# Changing a minibinder against dUTP diphosphatase

The target is dUTP diphosphatase: MIKRPENFEDILKLQKHLDESIHSSRKRTLGDIKKSMIAECIEFDEETPQSHKTWKTKPYNKEKELEELTDIWFFVAQMINYCNDNENLSILQIKNLNKYFSNDFSEYIEPNTLNILNIIFYLKGERTDYDYFKFLIMDLMVLTNQYGYRTYDILNCYWEKWQKNMKRIGKEWN

The starting binder is: NDEDKKIKKKMMIKGFKELPIIEMKILKAELKLKDDGDEEALKELEKLYDEEFEKSKEIYSYA

The two are predicted to dock like this:
Amino acid sequence: MIKRPENFEDILKLQKHLDESIHSSRKRTLGDIKKSMIAECIEFDEETPQSHKTWKTKPYNKEKELEELTDIWFFVAQMINYCNDNENLSILQIKNLNKYFSNDFSEYIEPNTLNILNIIFYLKGERTDYDYFKFLIMDLMVLTNQYGYRTYDILNCYWEKWQKNMKRIGKEWN
Amino acid sequence: NDEDKKIKKKMMIKGFKELPIIEMKILKAELKLKDDGDEEALKELEKLYDEEFEKSKEIYSYA
């Protein structure tokens, strides 16, 4: 049943549905997903007050910042589903990864301890195991919270963007 | 401040040393569940994953 996501496991299901609906000219690899995610990390940075494009003077757009951050979460979900499809992750591990989509980890960490470069450097590895994704989710949640967003912000934005993507490719979900 | 940071670093390192032990227990319990379909193995797994979550949360409290 297709519905608004209430947790990360719901995001994973929605992402699988979206990825199965998209036509690609060639088979998408883990490396392709990582490259897409790194590119999105840079696009997210460009929408933050700390943008690496120091010469730009455009007004800060919080809604756009959240949209780019949420696109990173799309690729995290795609990567996890890829690893589950290739038996690097079990169904039980997937269910337990859901616990880490949580606001609980950020309240103990000093503000601005993590930045987007920490995420990018984490993606350089070749790991596909449960612990790798656990810490990726934890770090991305800390970063998400540092920019002032909660799990419900990601869930809501993900749902809006997911629906827009499905409409753009001409697929119905009812 | 410097002493507090040193203590936090030591506690974080200790946590990262303990986490693989929990992961090893999880692996053993997963193999038991696969081989035997044992409901005790499933209960053990649920307990171990909860323990892993609490340890991971503790580690981040020292970051």

All structures and binding effects described here are computed, and none has been measured.

## Variant 1: E23->K

Is E23->K expected to increase the binder's affinity for the target?

Prediction: Yes, an increase is expected. In the binder's first helix, E23 rests against target D131, putting two negative charges together. Lysine keeps the contact and forms a salt bridge, so the gain probably comes from turning repulsion into attraction. This variant becomes the running best.

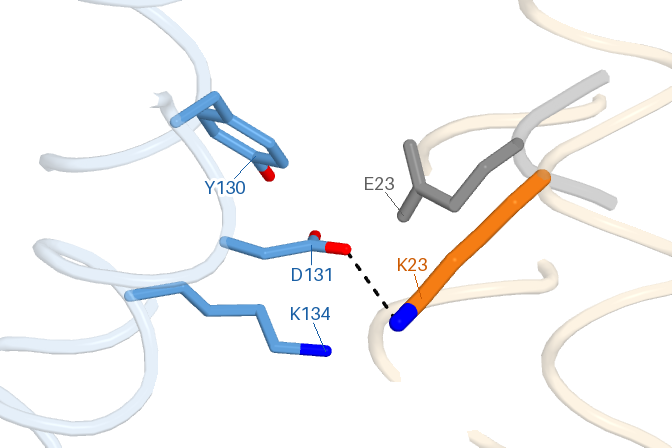
E23->K beside target Y130, D131 and K134, with the old side chain gray, the new one orange and target residues blue. In every panel, a dashed line is a polar contact in that particular model; the discussion ignores those that don't recur across predictions.

## Variant 2: K8->S

Will K8->S let the modelled binder engage the target more strongly?

Prediction: No, less strongly. K8, in the first helix, forms a salt bridge with target E110. Short, neutral serine makes no lasting contact, and the missing charge pair likely explains the loss. K8 stays.

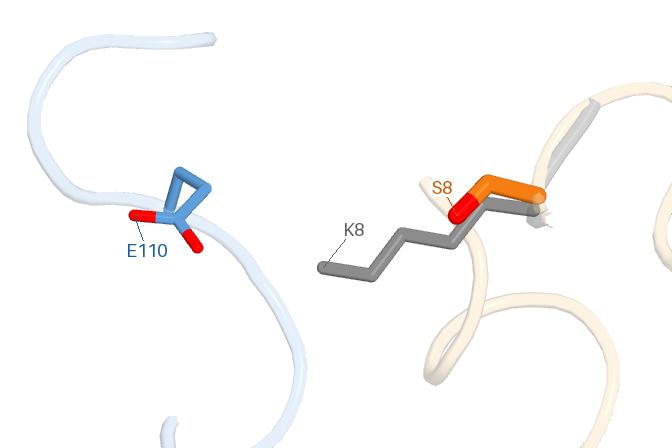
K8->S with target E110.

## Variant 3: E30->L + S56->Y

Is E30->L + S56->Y likely to strengthen predicted binding?

Prediction: No, it probably weakens it greatly. In the running best, first-helix E30 grazes target Q93, while second-helix S56 hydrogen-bonds to target K134 and lies against M138. The variant cannot be placed reliably on the target. Tyrosine may be too bulky for the serine's space, but neither change is tested alone. Both are dropped.

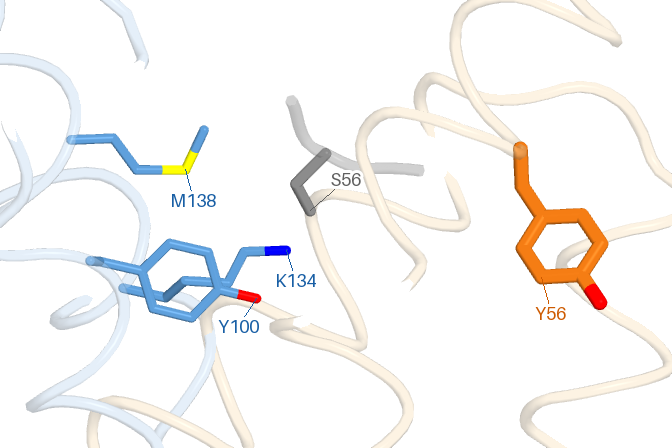
S56->Y overlaid on the earlier pose, with target Y100, K134 and M138.

## Variant 4: A63->L

How does A63->L look for computed binding?

Prediction: Promising, as binding improves. At the binder's tail, A63 only brushes target Y108, I109 and E110. Leucine reaches farther and settles against target I109, T113 and V142. Covering this largely hydrophobic patch seems to outweigh the contact that binder Y60 loses with I109. L63 joins the running best.

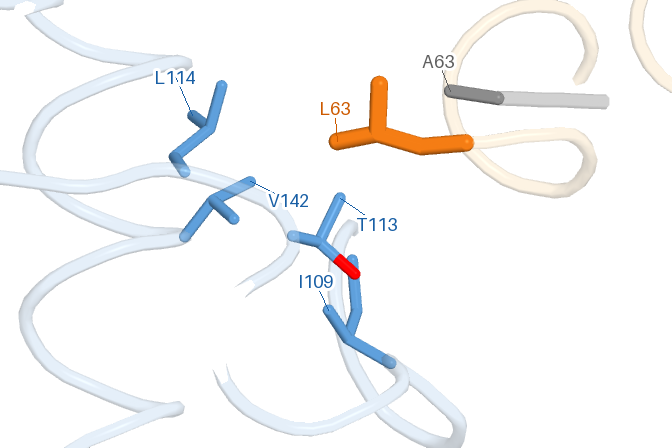
A63->L among target I109, T113, L114 and V142.

## Variant 5: Y49->R + K57->E

How does the Y49->R + K57->E variant stack up against the running best on predicted binding?

Prediction: Far behind it. On the second helix, Y49 lies against target L92, N96 and Y130, and K57 against target D104 and F105. With both replaced, no dependable binding arrangement emerges. Arginine gives up an aromatic surface and glutamate could repel D104, so either may contribute. Neither is kept.

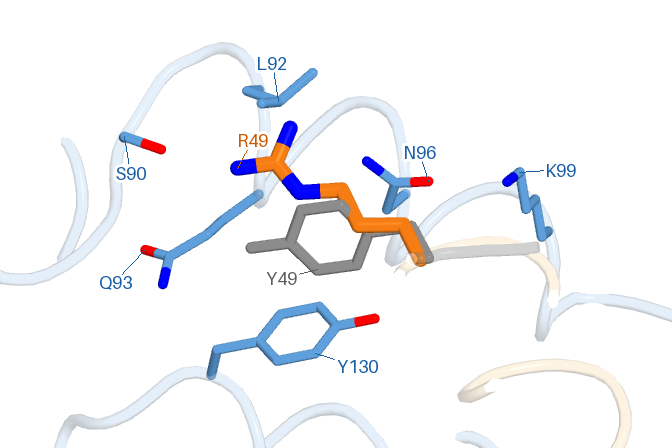
Y49->R overlaid on the earlier pose, near target L92, N96, K99 and Y130.

## Variant 6: E52->Q + S56->K

Is E52->Q + S56->K expected to raise affinity?

Prediction: No; a large decrease is expected. Second-helix E52 touches and hydrogen-bonds to target Y130. It also forms a salt bridge with target K134, the hydrogen-bond partner of binder S56. The variant's placement is uncertain. Removing a negative charge while adding a positive one beside K134 is plausibly unfavorable, though this variant cannot separate the effects. Both changes are discarded.

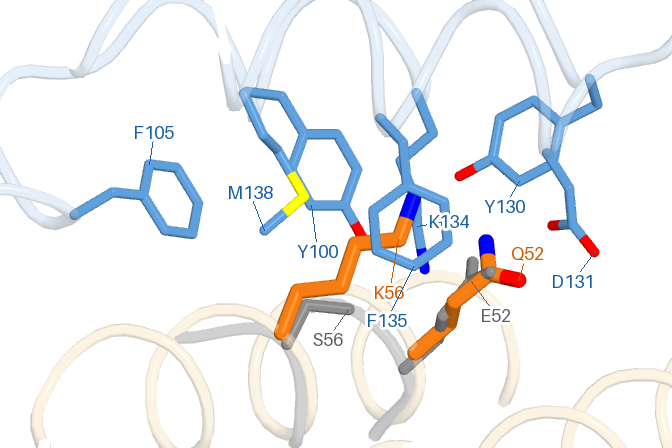
E52->Q + S56->K overlaid on the earlier pose, near target Y130, D131, K134 and M138.

## Variant 7: K23->N + S56->K

Will K23->N + S56->K give the binder a stronger predicted hold on the target?

Prediction: No, a weaker one. The binder adopts a different pose. Position 23 trades its salt bridge with target D131 for a hydrogen bond to N118 and contact with F121. Position 56 leaves target K134 and M138 for Y122, F135 and a salt bridge with D139. These new contacts apparently fail to repay the old, though neither change can be blamed alone. K23 and S56 remain.

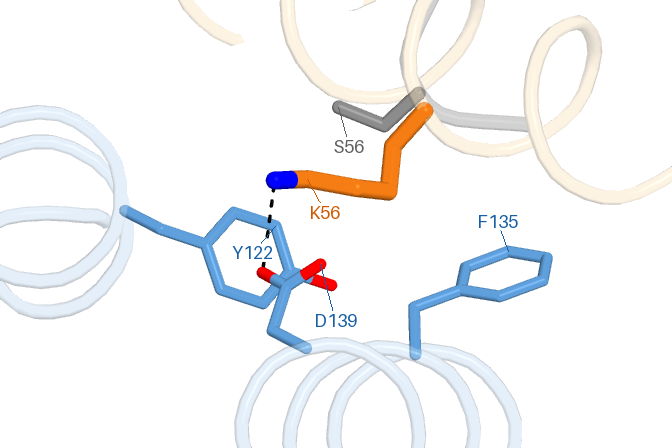
S56->K with target Y122, F135 and D139, the old binder overlaid on the new pose.

## Variant 8: E52->Q

Is E52->Q by itself likely to strengthen modelled binding?

Prediction: No, it probably weakens it severely. Binder E52 sits near the like-charged target D131, so neutralizing it might seem helpful. Yet glutamine, similar in size, leaves the binder without a trustworthy pose. This suggests that the salt bridge with target K134 matters more than the repulsion, and this change alone could account for variant 6. E52 is retained.

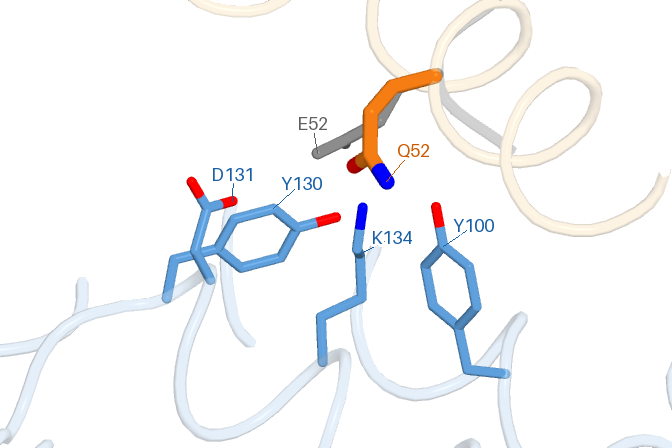
E52->Q overlaid on the earlier pose, with target Y100, Y130, D131 and K134.

## Variant 9: N1->S

How does N1->S look for predicted binding?

Prediction: Unremarkable, with binding essentially unchanged. Neither asparagine nor serine holds on to the target from the binder's first position. Elsewhere, binder F53 loses contact with target F105 at no evident cost. The running best keeps N1.

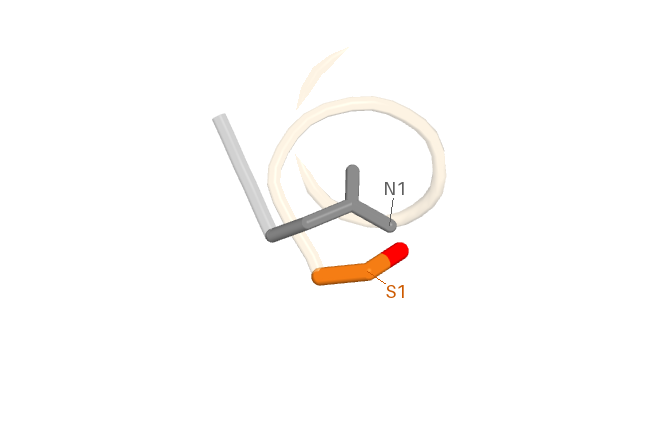
N1->S, with no target residue near enough to draw.

## Variant 10: E46->F

How does the E46->F variant compare with the running best on computed binding?

Prediction: Behind it. Second-helix E46 has no stable target partner, and phenylalanine merely skims target L92. Binder E52 gains a hydrogen bond to target N96, but binder L45 and Y49 both lose target L92, and Y49 also loses target Y130. The ring appears to disturb more packing than it supplies, and it is not adopted.

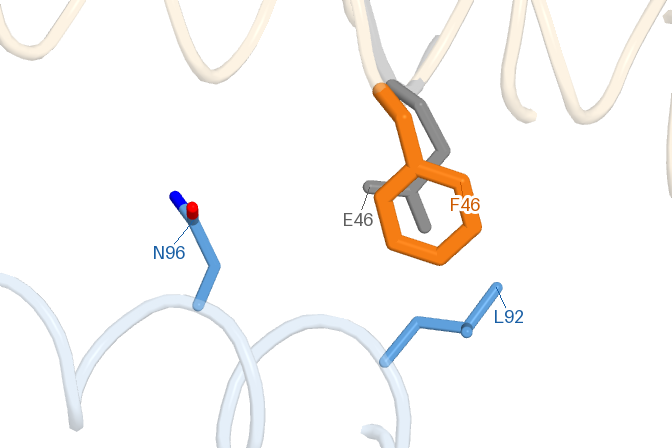
E46->F near target L92 and N96.

## Variant 11: P20->D + L31->K

Is P20->D + L31->K expected to increase affinity for the target?

Prediction: Yes, an increase is expected. Neither first-helix position makes lasting target contact before or after, so contacts do not explain the gain. Removing a proline may steady the helix, and lysine may suit solvent better than leucine, but neither idea is tested separately. Both changes enter the running best.

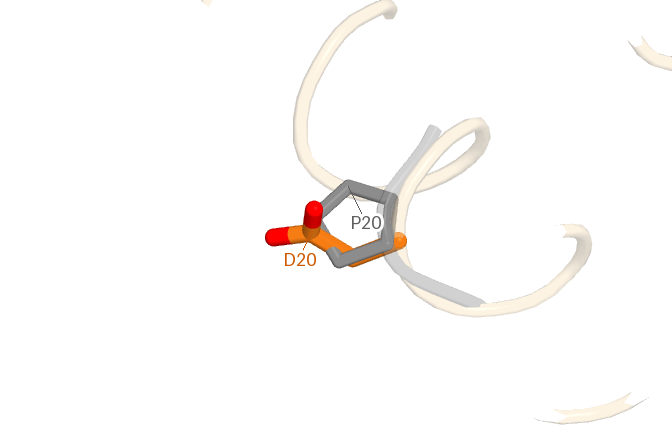
P20->D, with no target residue near enough to draw.

## Variant 12: Y60->M

Will Y60->M let the modelled binder engage the target more strongly?

Prediction: No, much less strongly. Late in the second helix, Y60 nestles among target F105, F135, M138 and V142 and hydrogen-bonds to D139. Methionine touches target I109, F135, M138 and D139, but lacks the broad ring and the hydrogen bond, which probably explains the drop. New contacts from binder L19 to target F135 and binder E52 to target Y100 do not compensate. Y60 stays.

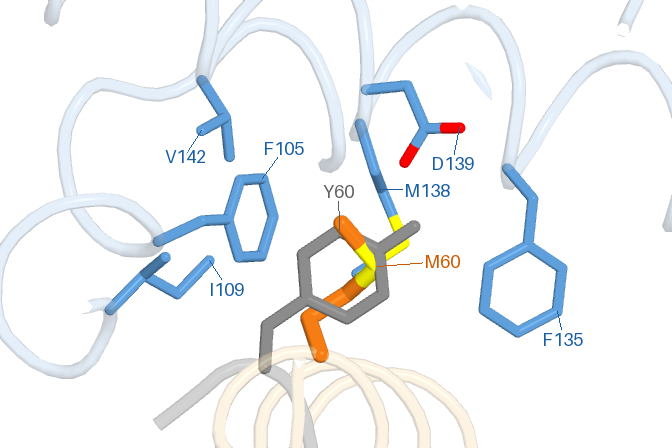
Y60->M among target F105, I109, F135, M138, D139 and V142.

## Variant 13: E52->L

Is E52->L likely to strengthen computed binding?

Prediction: No, it probably weakens it sharply. Leucine can reproduce neither the hydrogen bond to target Y130 nor the salt bridge to K134. The binder shifts to another pose, with its L52 against target F121. Glutamate's polar contacts again seem to help fix the original arrangement, and E52 is kept.

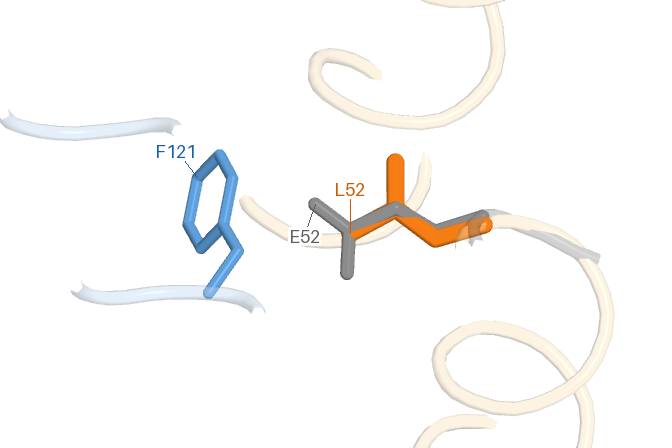
E52->L with target F121, the old binder overlaid on the new pose.

## Variant 14: F53->V

How does F53->V look for modelled binding?

Prediction: Poor; binding deteriorates. Second-helix F53 lies across target K99, Y100 and F105. Valine preserves the K99 and Y100 contacts, including a backbone hydrogen bond to Y100, but misses F105, while binder E52 gains a hydrogen bond to target Y100. Since variant 9 loses the F105 contact harmlessly, valine's smaller overall surface may be the better explanation. F53 remains.

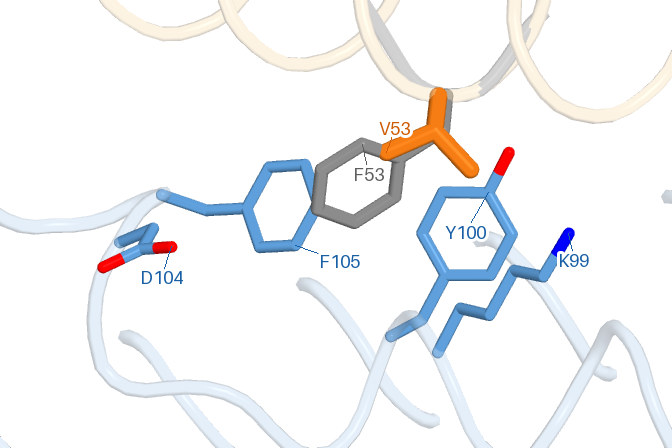
F53->V beside target K99, Y100, D104 and F105.

## Variant 15: E52->F

How does the E52->F variant stack up against the running best on predicted binding?

Prediction: Roughly level. Position 52 gives up target Y130 and K134, and in a different pose the ring meets target N118, F121 and Y122. Aromatic packing there may recover what leucine cannot. This points to an alternative arrangement, without showing that phenylalanine suits the original site. The running best keeps E52.

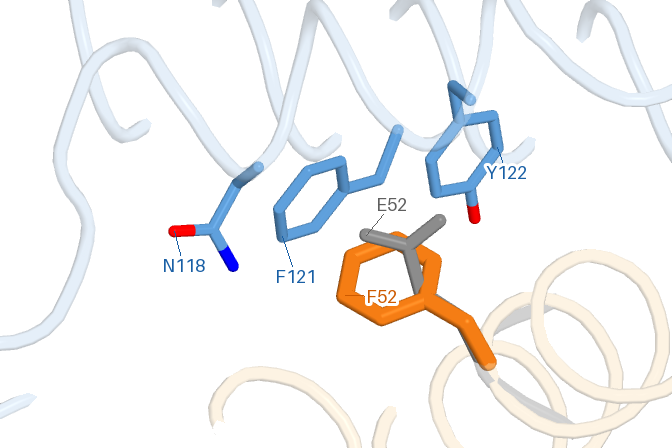
E52->F with target N118, F121 and Y122, the old binder overlaid on the new pose.

## Variant 16: Y49->D

Is Y49->D expected to improve the binder's affinity?

Prediction: No; a steep decrease is expected. Tyrosine covers target L92, N96 and Y130, whereas aspartate scarcely reaches N96 and K99. Binder L45 also loses target L92, and binder F53 its backbone hydrogen bond to target Y100. Despite new contacts from binder E52, S56 and K57, a short, charged side chain seems a poor match for this partly hydrophobic surface. Y49 stays.

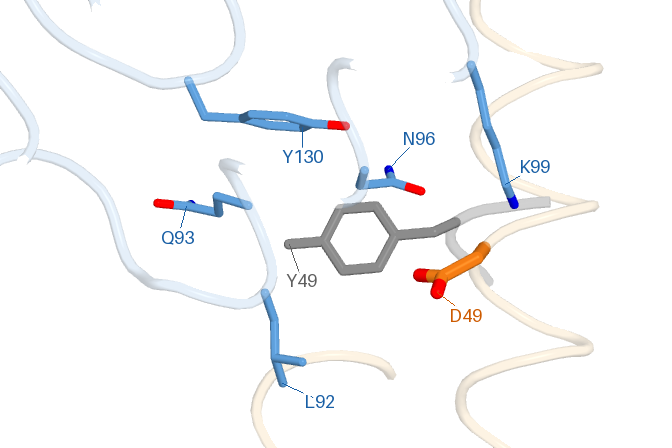
Y49->D near target L92, Q93, N96, K99 and Y130.

## Variant 17: Y60->W + L63->V

Will Y60->W + L63->V give stronger predicted engagement of the target?

Prediction: No, far weaker. Tryptophan keeps target M138 and V142 and adds T113 and L114, but loses F105, F135 and the hydrogen bond to D139. Where binder L63 rests on target I109, valine only grazes target T113. Binder K57 gains a salt bridge with target D104, without making up the difference. The larger ring, the shorter tail residue or both may fit poorly, and neither is kept.

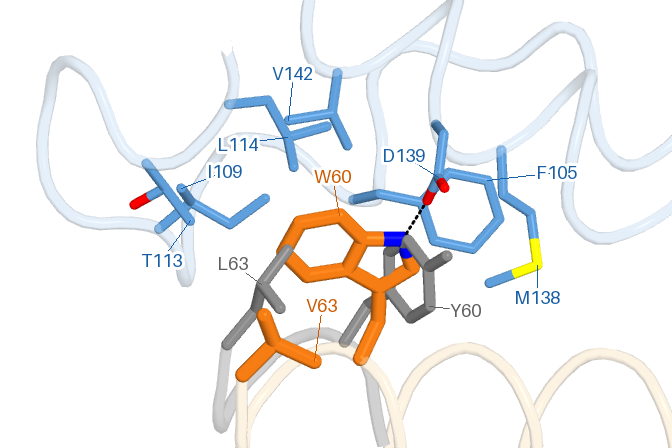
Y60->W + L63->V among target F105, I109, T113, L114, M138, D139 and V142.

## The best design and what the target wants

The best design carries P20->D + E23->K + L31->K + A63->L. It has a confidently modelled interface and is predicted to bind far better than the starting binder.

Its sequence is: NDEDKKIKKKMMIKGFKELDIIKMKILKAEKKLKDDGDEEALKELEKLYDEEFEKSKEIYSYL

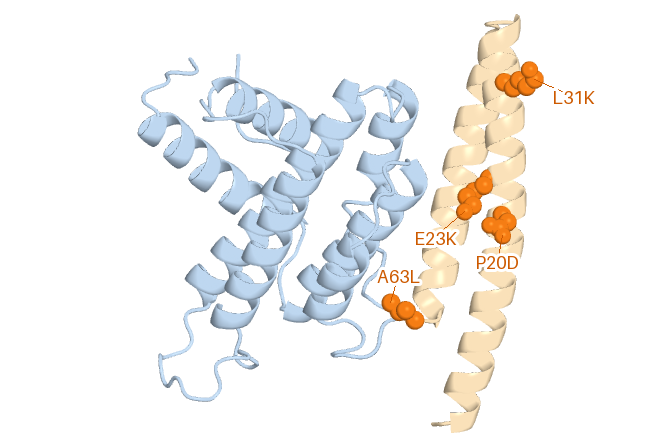
The final complex, with the target pale blue, the binder pale orange and side chains that differ from the start as orange spheres.

The predictions favor an interface carried by aromatic residues on the binder's second helix: Y49 against target L92, N96 and Y130; F53 against target K99, Y100 and F105; and Y60 in the hydrophobic patch around target F135 and M138, hydrogen-bonded to D139. Leucine at binder position 63 extends this packing to target I109.

They also favor complementary charges, with binder K8, K23 and E52 facing target E110, D131 and K134, respectively. Small, polar serine looks safest at binder position 56, although larger residues appear there only alongside other changes. Away from the interface, binder D20 and K31 are favored as a pair.

The predictions argue against shrinking the aromatic anchors, adding a ring at binder position 46 or returning an acid to position 23. To preserve this pose, they also argue against removing the negative charge at position 52.